Engineering a minibinder against a YopX domain protein

The target is a YopX protein domain-containing protein from Prevotellaceae.

Target sequence: MDKLGYIPGDLVMTNGAPLGTEQDVVYRVTSSDPSKTLKLDDGTVMKGVVRLENLEGVEFGDKGYLFGDCCAWVKDIVPIPLTPAFLEKNGWKKEMYHDWRHYFPLERTLLYLSKGVDIDGAFTVCAGLSHIACISFVHQLQHLFFSLNINHEMEV

Starting binder sequence: GSIRVKPSDGSVFVLMMGPKDDPDVLEKAKEIAEIVKKLNPEYEVEILEDEDDDLWILVRKPKN

A model of the two together, with the target as the first chain:
Amino acid sequence: MDKLGYIPGDLVMTNGAPLGTEQDVVYRVTSSDPSKTLKLDDGTVMKGVVRLENLEGVEFGDKGYLFGDCCAWVKDIVPIPLTPAFLEKNGWKKEMYHDWRHYFPLERTLLYLSKGVDIDGAFTVCAGLSHIACISFVHQLQHLFFSLNINHEMEV
Amino acid sequence: GSIRVKPSDGSVFVLMMGPKDDPDVLEKAKEIAEIVKKLNPEYEVEILEDEDDDLWILVRKPKN
């Protein structure tokens, strides 16, 4: 059984290959089918699809699977890096402790994110002195908050 | 947004249109396929069915 990848609500980008998408544009996942498969006549096997909507809205009819959204293979999805700028834009409070940056969310929770000044890429998810996990991408933070039953809408 | 296929290293571009028994799906697939073909005349554009009776638009470079 394939592990949970992208789910509805996730914010992602694409590499530009999916029709109707552009690089460096943010999309929202509207549906995911990790088991969907298409086998081409040259032996290529495509597996795992998501549907994406442009955050500027849908101009086509109420059948979103035909209009106003895009279908992308999972291999063409580019996750959005989680950054200090993203956290600050979304109202997270920054505190400095020695060589570490701690980011506290707007919601009442004991969790915070920590990132060393010289550490590239990942944030550590923390509760008090405990290091729970590492995350690197916006959709992983969305999954974390979903799992904690915290309603936190985010903007890239 | 654009339907123009970007220059690529031989990537296959696909769009899942929806179930074939929806009366609008095939009509829209033909419209989109024509637009993609017009903007990208060097590419092959096909409408395919998968085993779940979903229609797809397949766009790829032709083989020599």
């Amino acid at each position: 059984m394939d592990k949970l990848g992208y789910i509805p609500g996730d914010l992602v980008m694409t590499n530009g290959a999916p029709l109707g998408t552009e690089q460096d544009v943010v999309y929202r996942v509207t549906s995911s089918d990790p088991s969907k498969t298409l086998k081409l006549d040259d032996g290529t096997v495509m597996k795992g699809v998501v549907r994406l909507e442009n955050l500027e809205g849908v101009e086509f009819g109420d059948k979103g699977y035909l209009f106003g959204d895009c279908c992308a293979w999972v291999k063409d999805i580019v996750p959005i890096p989680l950054t200090p700028a993203f956290l600050e834009k979304n109202g997270w409070k920054k505190e400095m402790y020695h060589d570490w940056r701690h980011y506290f969310p707007l919601e009442r929770t004991l969790l915070y994110l920590s990132k060393g000044v010289d550490i590239d890429g990942a944030f550590t998810v923390c509760a008090g002195l405990s290091h729970i996990a590492c995350i690197s991408f916006v959709h992983q933070l969305q999954h974390l908050f979903f799992s904690l039953n915290i309603n936190h809408e985010m903007e890239v | 947004g654009s339907i123009r296929v970007k220059p690529s290293d031989g990537s296959v571009f696909v769009l899942m249109m929806g179930p074939k028994d929806d009366p609008d799906v095939l009509e829209k697939a033909k419209e989109i396929a024509e637009i993609v073909k017009k903007l990208n005349p060097e590419y092959e554009v096909e409408i395919l069915e998968d085993e779940d009776d979903d229609l797809w638009i397949l766009v790829r470079k032709p083989k020599n």

All structures and binding effects described here are predicted by computation, and none has been measured.

The first step makes the binder substitutions G1R and L15W. Versus the parent sequence, meaning the best design so far, the variant is predicted to bind about equally well. G1 only grazes target E22, whereas R1 forms a salt bridge with target E56. W15, on the binder's first strand, keeps the leucine's contacts with target C70 and C71 and also reaches L66. The added contacts bring no clear gain, so neither substitution is kept.

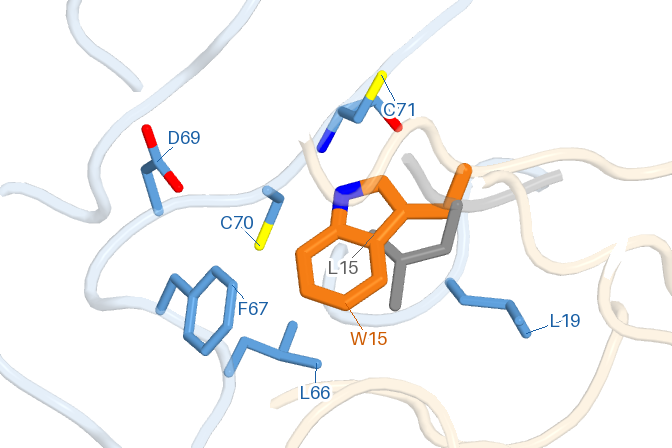
L15W near target L66, C70 and C71, with the old side chain in gray, the new one in orange and target residues in blue. The close-ups each come from a single predicted structure, whose polar contacts are dashed; a bond that most other predictions lack is treated as absent in the text.

The next step combines K6T, M17A and L48E. The variant's predicted affinity is lower than that of the parent sequence. Beforehand, binder K6 rests against target G16, binder L48 brushes target L40, and binder M17 has no lasting partner. The variant cannot be placed reliably on the target, so the cause stays open and all three are discarded.

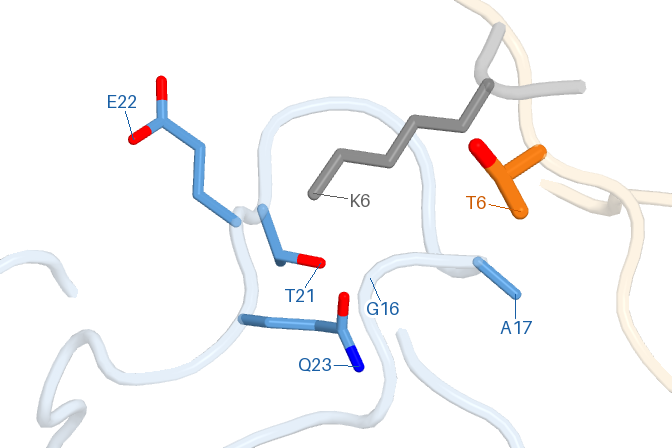
K6T overlaid on the parent pose, near target G16, A17 and E22.

Together, K6R, M16F and R60G weaken modelled binding and are dropped. The original residues contact target G16, C71 and D41, respectively. Glycine cannot reproduce the salt bridge from binder R60 to target D41 and may also loosen the third strand, but without a dependable model of the complex, no single substitution can be blamed.

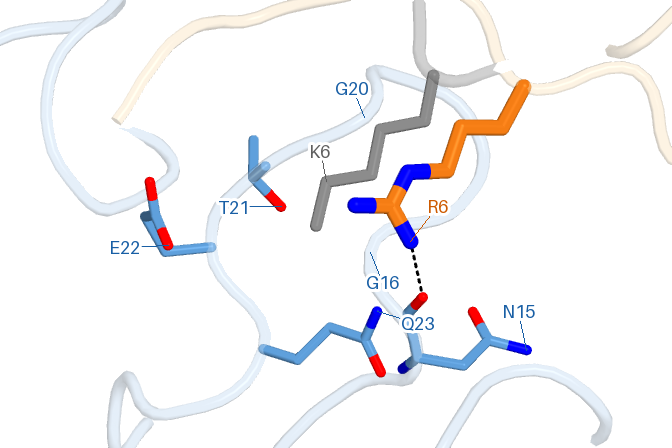
K6R beside target N15, G16 and E22.

After D50E and V59W, the binder is expected to bind more loosely. Binder D50 forms a salt bridge with target K36, and binder V59 lies just within reach of target L19. Glutamate keeps the charge but extends it farther, while tryptophan adds considerable bulk. Either could disturb the fit, although the new arrangement is uncertain. The parent sequence stands.

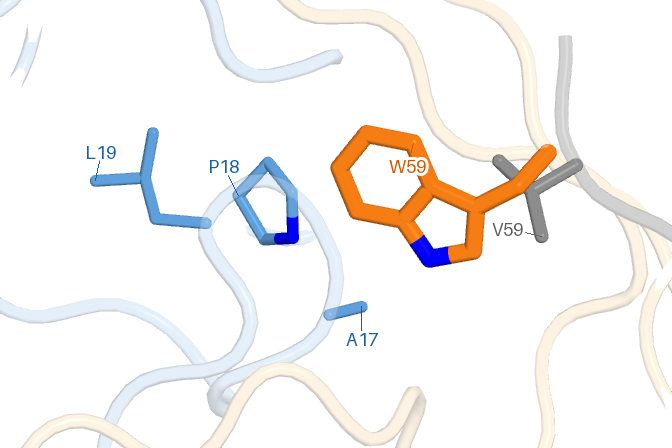
V59W beside target A17, P18 and L19.

Against the parent sequence, V14T is predicted to make a far better binder, and it is carried forward. Like valine, threonine at this first-strand position sits against target W73. The binder shifts, however, and the backbone of T14 now hydrogen bonds to the backbone of target A17 and L19. Binder F13 gains target G16 and binder M16 gains target K36, while binder L15 leaves target C71 and binder E46 approaches the like-charged target D41. Threonine retains valine's branched shape while replacing a methyl with a hydroxyl. Since the new bonds belong to the main chain, the side chain probably helps indirectly, by favoring a position in which the backbones can pair.

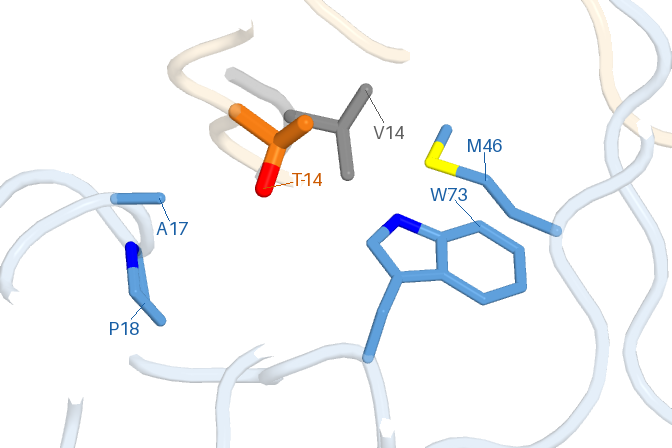
V14T among target A17, P18, M46 and W73.

Versus this new parent sequence, G10M with M16R is computed to bind far worse and is rejected. Binder loop position 10 has no persistent contact in either form. Binder M16 lies against target K36 and C71; arginine still meets C71 but brings its positive charge close to target R51. The binder moves, and its E51 trades backbone pairing with target T37 for a different hydrogen bond to that residue. Charge repulsion is a plausible cause, though losing a flexible glycine may contribute.

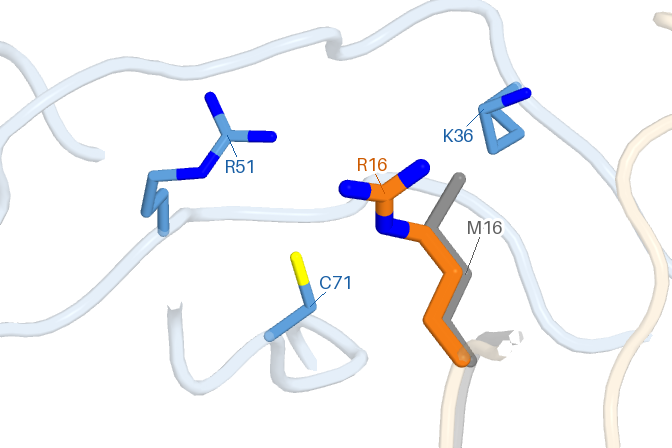
M16R with target K36, R51 and C71.

The following step pairs L15F with L48F, and predicted affinity is much lower. In the parent sequence, binder L15 touches target L19, while binder L48 skims target L38 and L40. Phenylalanine is hydrophobic too, but its rigid ring may not fit where leucine does. No trustworthy complex emerges to test that idea, and both leucines stay.

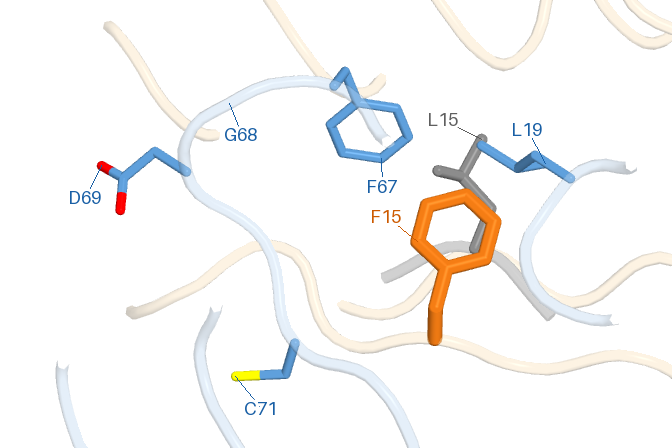
L15F near target L19, F67 and C71.

W56D alone greatly weakens predicted binding. From the binder's third strand, W56 spreads across target K36, V49, C71 and W73, whereas the aspartate variant has no well-defined placement. A short, charged side chain presumably cannot cover this largely nonpolar patch, even with a lysine nearby to attract it. The tryptophan is retained.

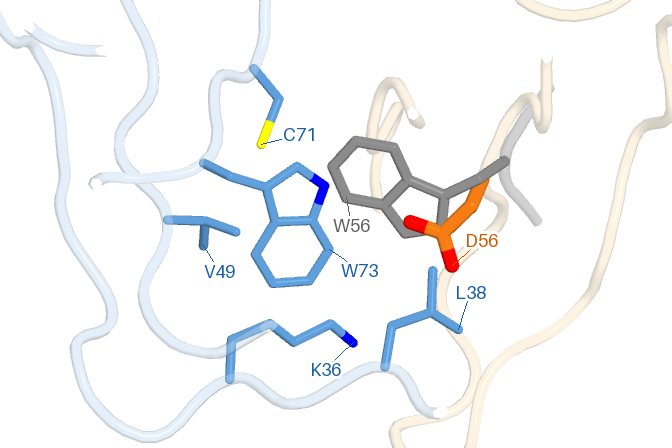
W56D facing target K36, L38, V49, C71 and W73.

After L15Y, the binder is predicted to bind much more loosely. Tyrosine gives up the leucine's contact with target L19, lies against target L66, C70 and C71, and hydrogen bonds to target D69 and the L66 backbone as the binder shifts. These contacts look favorable and do not explain the loss. Tryptophan was tolerated here alongside G1R, before V14T, so any preference for leucine may belong to the arrangement that T14 brings. Binder L15 stays.

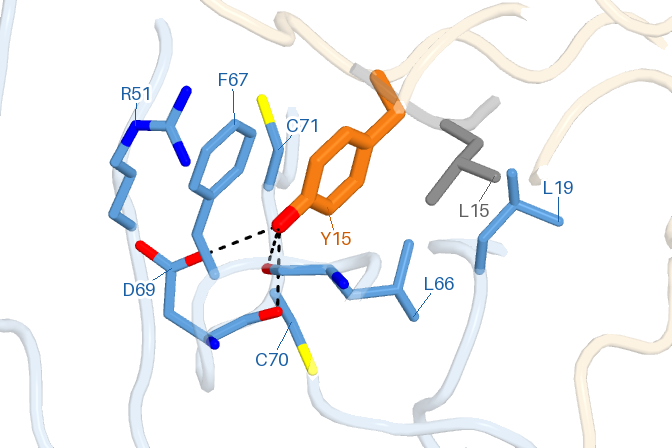
L15Y among target L19, L66, D69, C70 and C71.

Against the parent sequence, F13L with E49I is predicted to leave a much poorer binder, and the pair is set aside. Binder F13 covers target G16, A17 and L19, while binder E49 has only marginal contact with target L38. Losing the broad ring against the target loop is the more obvious suspect, but the variant's position is unresolved and the two effects cannot be separated.

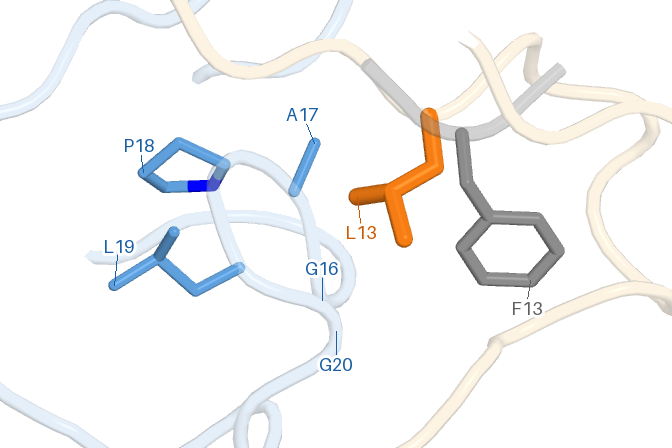
F13L against the target loop from G16 to G20.

Versus the parent sequence, D9N is modelled to bind about equally well. Neither aspartate nor asparagine at this binder loop position makes a steady contact with the target, which suggests that its charge matters little. The substitution is not adopted.

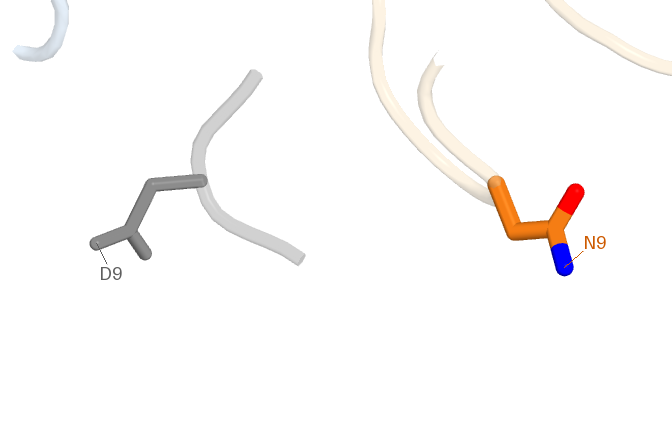
D9N with the parent binder overlaid on the new pose and no target residue close enough to draw.

With D9P, E49D and D54S together, computed affinity is far lower, and the binder has no reliable placement. Serine removes the charge behind the salt bridge from binder D54 to target K36. Binder positions 9 and 49 have little or no contact, but proline constrains a loop and aspartate generally suits strands poorly, so the fold could suffer as well. None is kept.

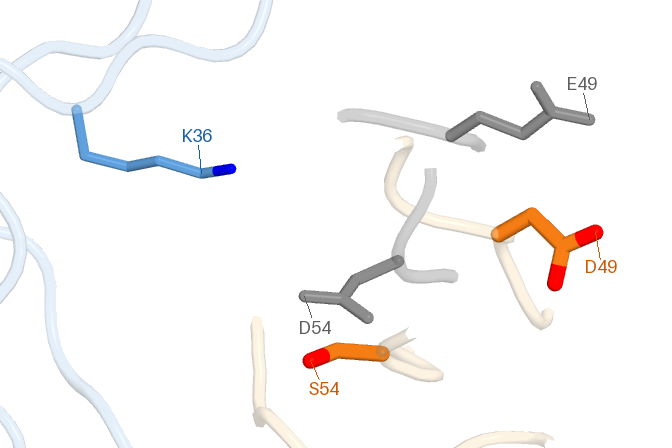
D54S and E49D with target K36.

The combination of D9S, T14I and V59G weakens predicted binding and is also discarded. Binder I14 nestles against target V49, C71, A72 and W73 but lacks the threonine's backbone bonds to target A17 and L19. Binder G59 loses a faint contact with target L19, and position 9 remains unengaged. As the binder shifts, its V12 and M17 gain backbone hydrogen bonds to target W73 and R51, while its F13 and M16 lose contacts. The result fits the idea that backbone pairing at position 14 outweighs extra hydrophobic contact, though a glycine in the third strand may carry its own cost.

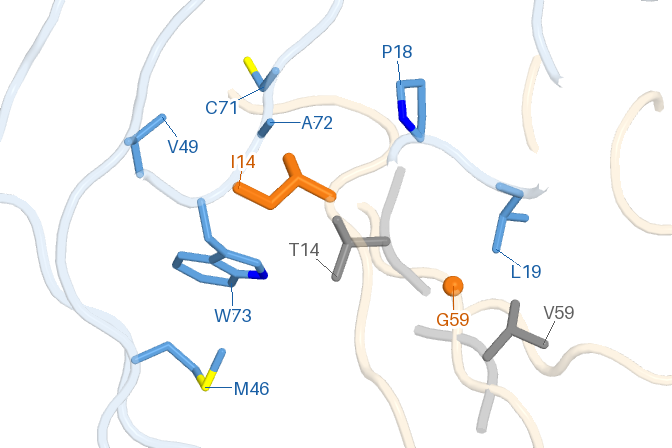
T14I and V59G with target L19, V49, C71, A72 and W73.

After D50A and L58I, the binder is expected to hold the target far more loosely, so the parent sequence remains. Binder D50 lies against target K36 and L38 and pairs with the lysine's charge, while binder L58 meets target L38 and L40. Alanine cannot form that salt bridge, whereas isoleucine changes shape but stays hydrophobic. This points toward D50A, tentatively, because the variant's contacts cannot be established.

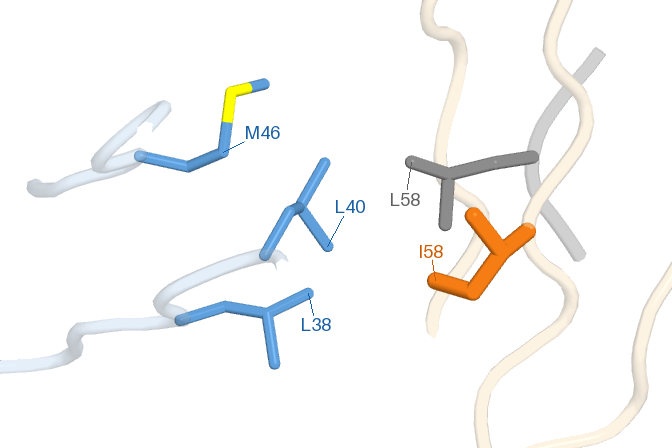
L58I beside target L38, L40 and M46.

Against the parent sequence, F13E is predicted to give a far poorer binder and is rejected. Glutamate still reaches target A17 and L19, but contact with target G16 disappears and the binder moves. A charged group is probably a poor replacement for a flat ring on this nonpolar loop. The earlier variant containing F13L is also consistent with a need for the ring.

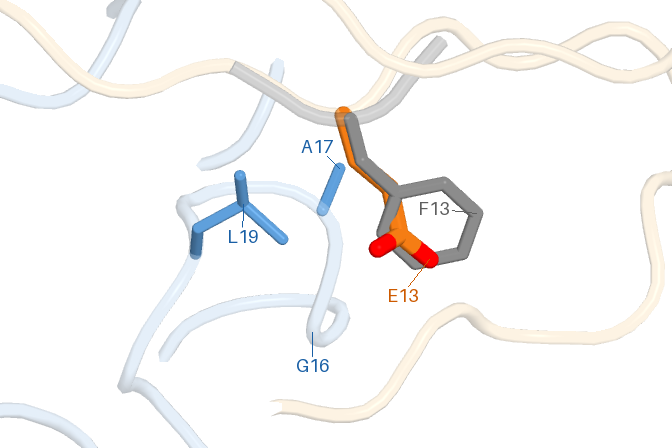
F13E beside target G16, A17 and L19.

Versus the parent sequence, D9N with D50L is computed to bind far worse and is dropped. No convincing complex is found. Because D9N alone made little difference, D50L is the likely cause. Leucine resembles aspartate in outline but offers no charge to target K36.

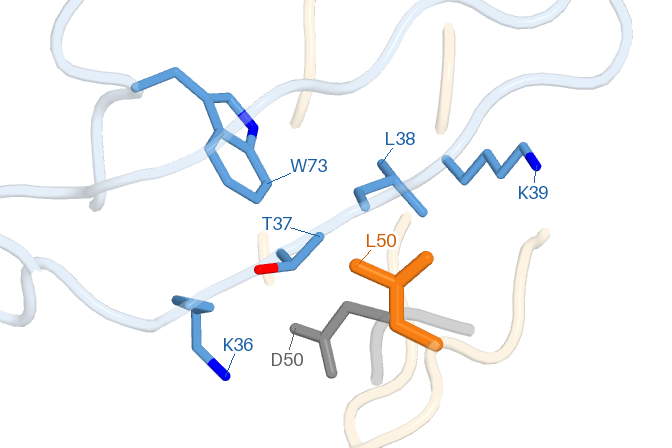
D50L overlaid on the parent pose, near target K36, T37 and L38.

The D50H variant's predicted affinity is much lower than that of the parent sequence. Its placement is again uncertain, but this step isolates the position. Histidine is bulkier and cannot supply a negative charge to target K36. Since the variant containing glutamate also lost ground, the site seems to favor both the charge and the short reach of aspartate, which is retained.

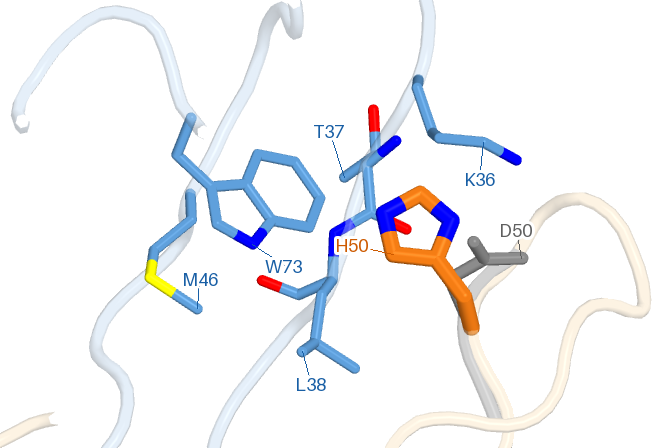
D50H overlaid on the parent pose, near target K36, L38 and W73.

E51N together with L58I improves predicted binding, and both enter the parent sequence. In the loop after the binder's second strand, N51 preserves the glutamate's backbone pairing with target T37, adds hydrogen bonds to T37 and the backbone of target S35, and rests against target K36. Binder I58 touches target L38 and L40, as leucine did. Elsewhere, binder L48 settles against target L40 and binder R60 gains a salt bridge with target D42, while binder M16 loses target K36. The new hydrogen bonds suggest that N51 contributes, although neither substitution is tested alone. Isoleucine is evidently acceptable here, which strengthens the earlier suspicion of D50A.

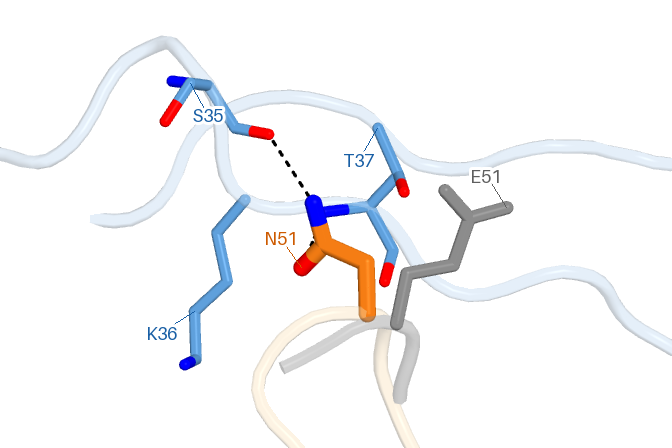
E51N alongside target S35, K36 and T37.

After I3F, S8K and L48Q, the binder is predicted to bind tighter, and all three are kept. Binder loop positions 3 and 8 previously had no stable partners. Now F3 lies against target G61, D62, Y65 and F67, with a backbone hydrogen bond to D62, and binder K8 hydrogen bonds to the backbone of target N15. Binder Q48 exchanges the leucine's firmer contact with target L40 for light contact along L38 to L40. Binder T14 also gains target M46, and I32 in the binder's helix gains target Y65. A wider interface plausibly explains the gain, but the credit cannot be divided among the substitutions.

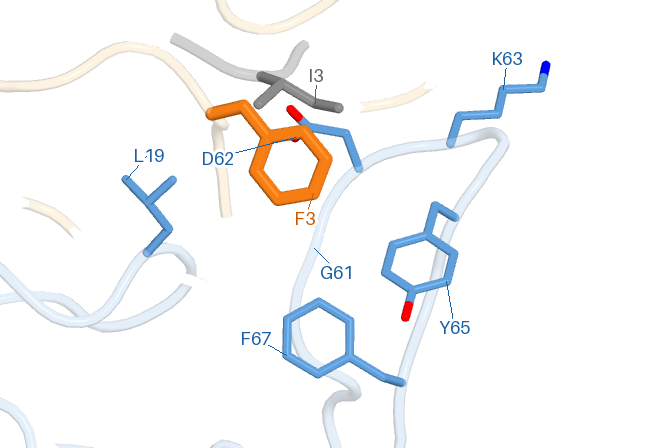
I3F among target G61, D62, Y65 and F67.

The resulting design is the best overall. It carries I3F, S8K, V14T, L48Q, E51N and L58I, has a confidently modelled interface, and is predicted to bind far better than the starting binder.

Final binder sequence: GSFRVKPKDGSVFTLMMGPKDDPDVLEKAKEIAEIVKKLNPEYEVEIQEDNDDDLWIIVRKPKN

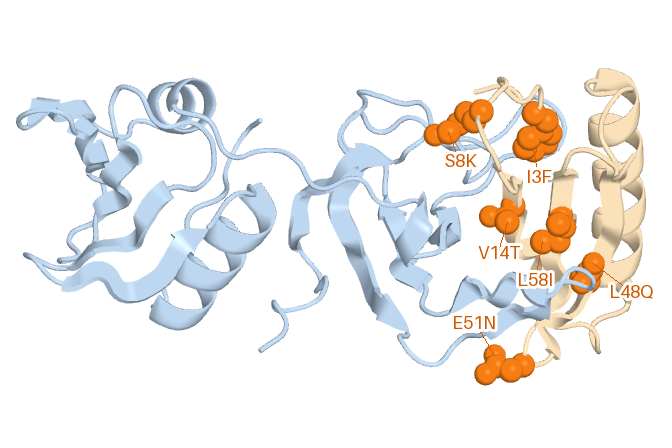
The final complex, with the target in pale blue, the binder in pale orange and side chains that differ from the start as orange spheres.

The predictions favor a binder whose first strand pairs with the target backbone at A17 and L19. Threonine at binder position 14 is the clearest single gain, flanked by phenylalanine at 13 and leucine at 15. Hydrophobic coverage comes from binder W56 on the patch around target V49, C71 and W73, binder M16 at target C71, and leucine or isoleucine at binder position 58 against target L40.

Around this core, the predictions favor aspartates at binder positions 50, 52 and 54 facing target K36, with the strongest evidence for D50, and binder R60 facing target D41 and D42. An asparagine at 51 along target S35 to T37, an aromatic ring at 3 near target Y65 and F67, and a lysine at 8 near target N15 accompany further gains, though only in combinations. The changes to avoid are replacing binder D50, putting an acid in place of F13 or W56, enlarging L15 to an aromatic residue once T14 is present, and probably placing a positive charge at position 16, close to target R51.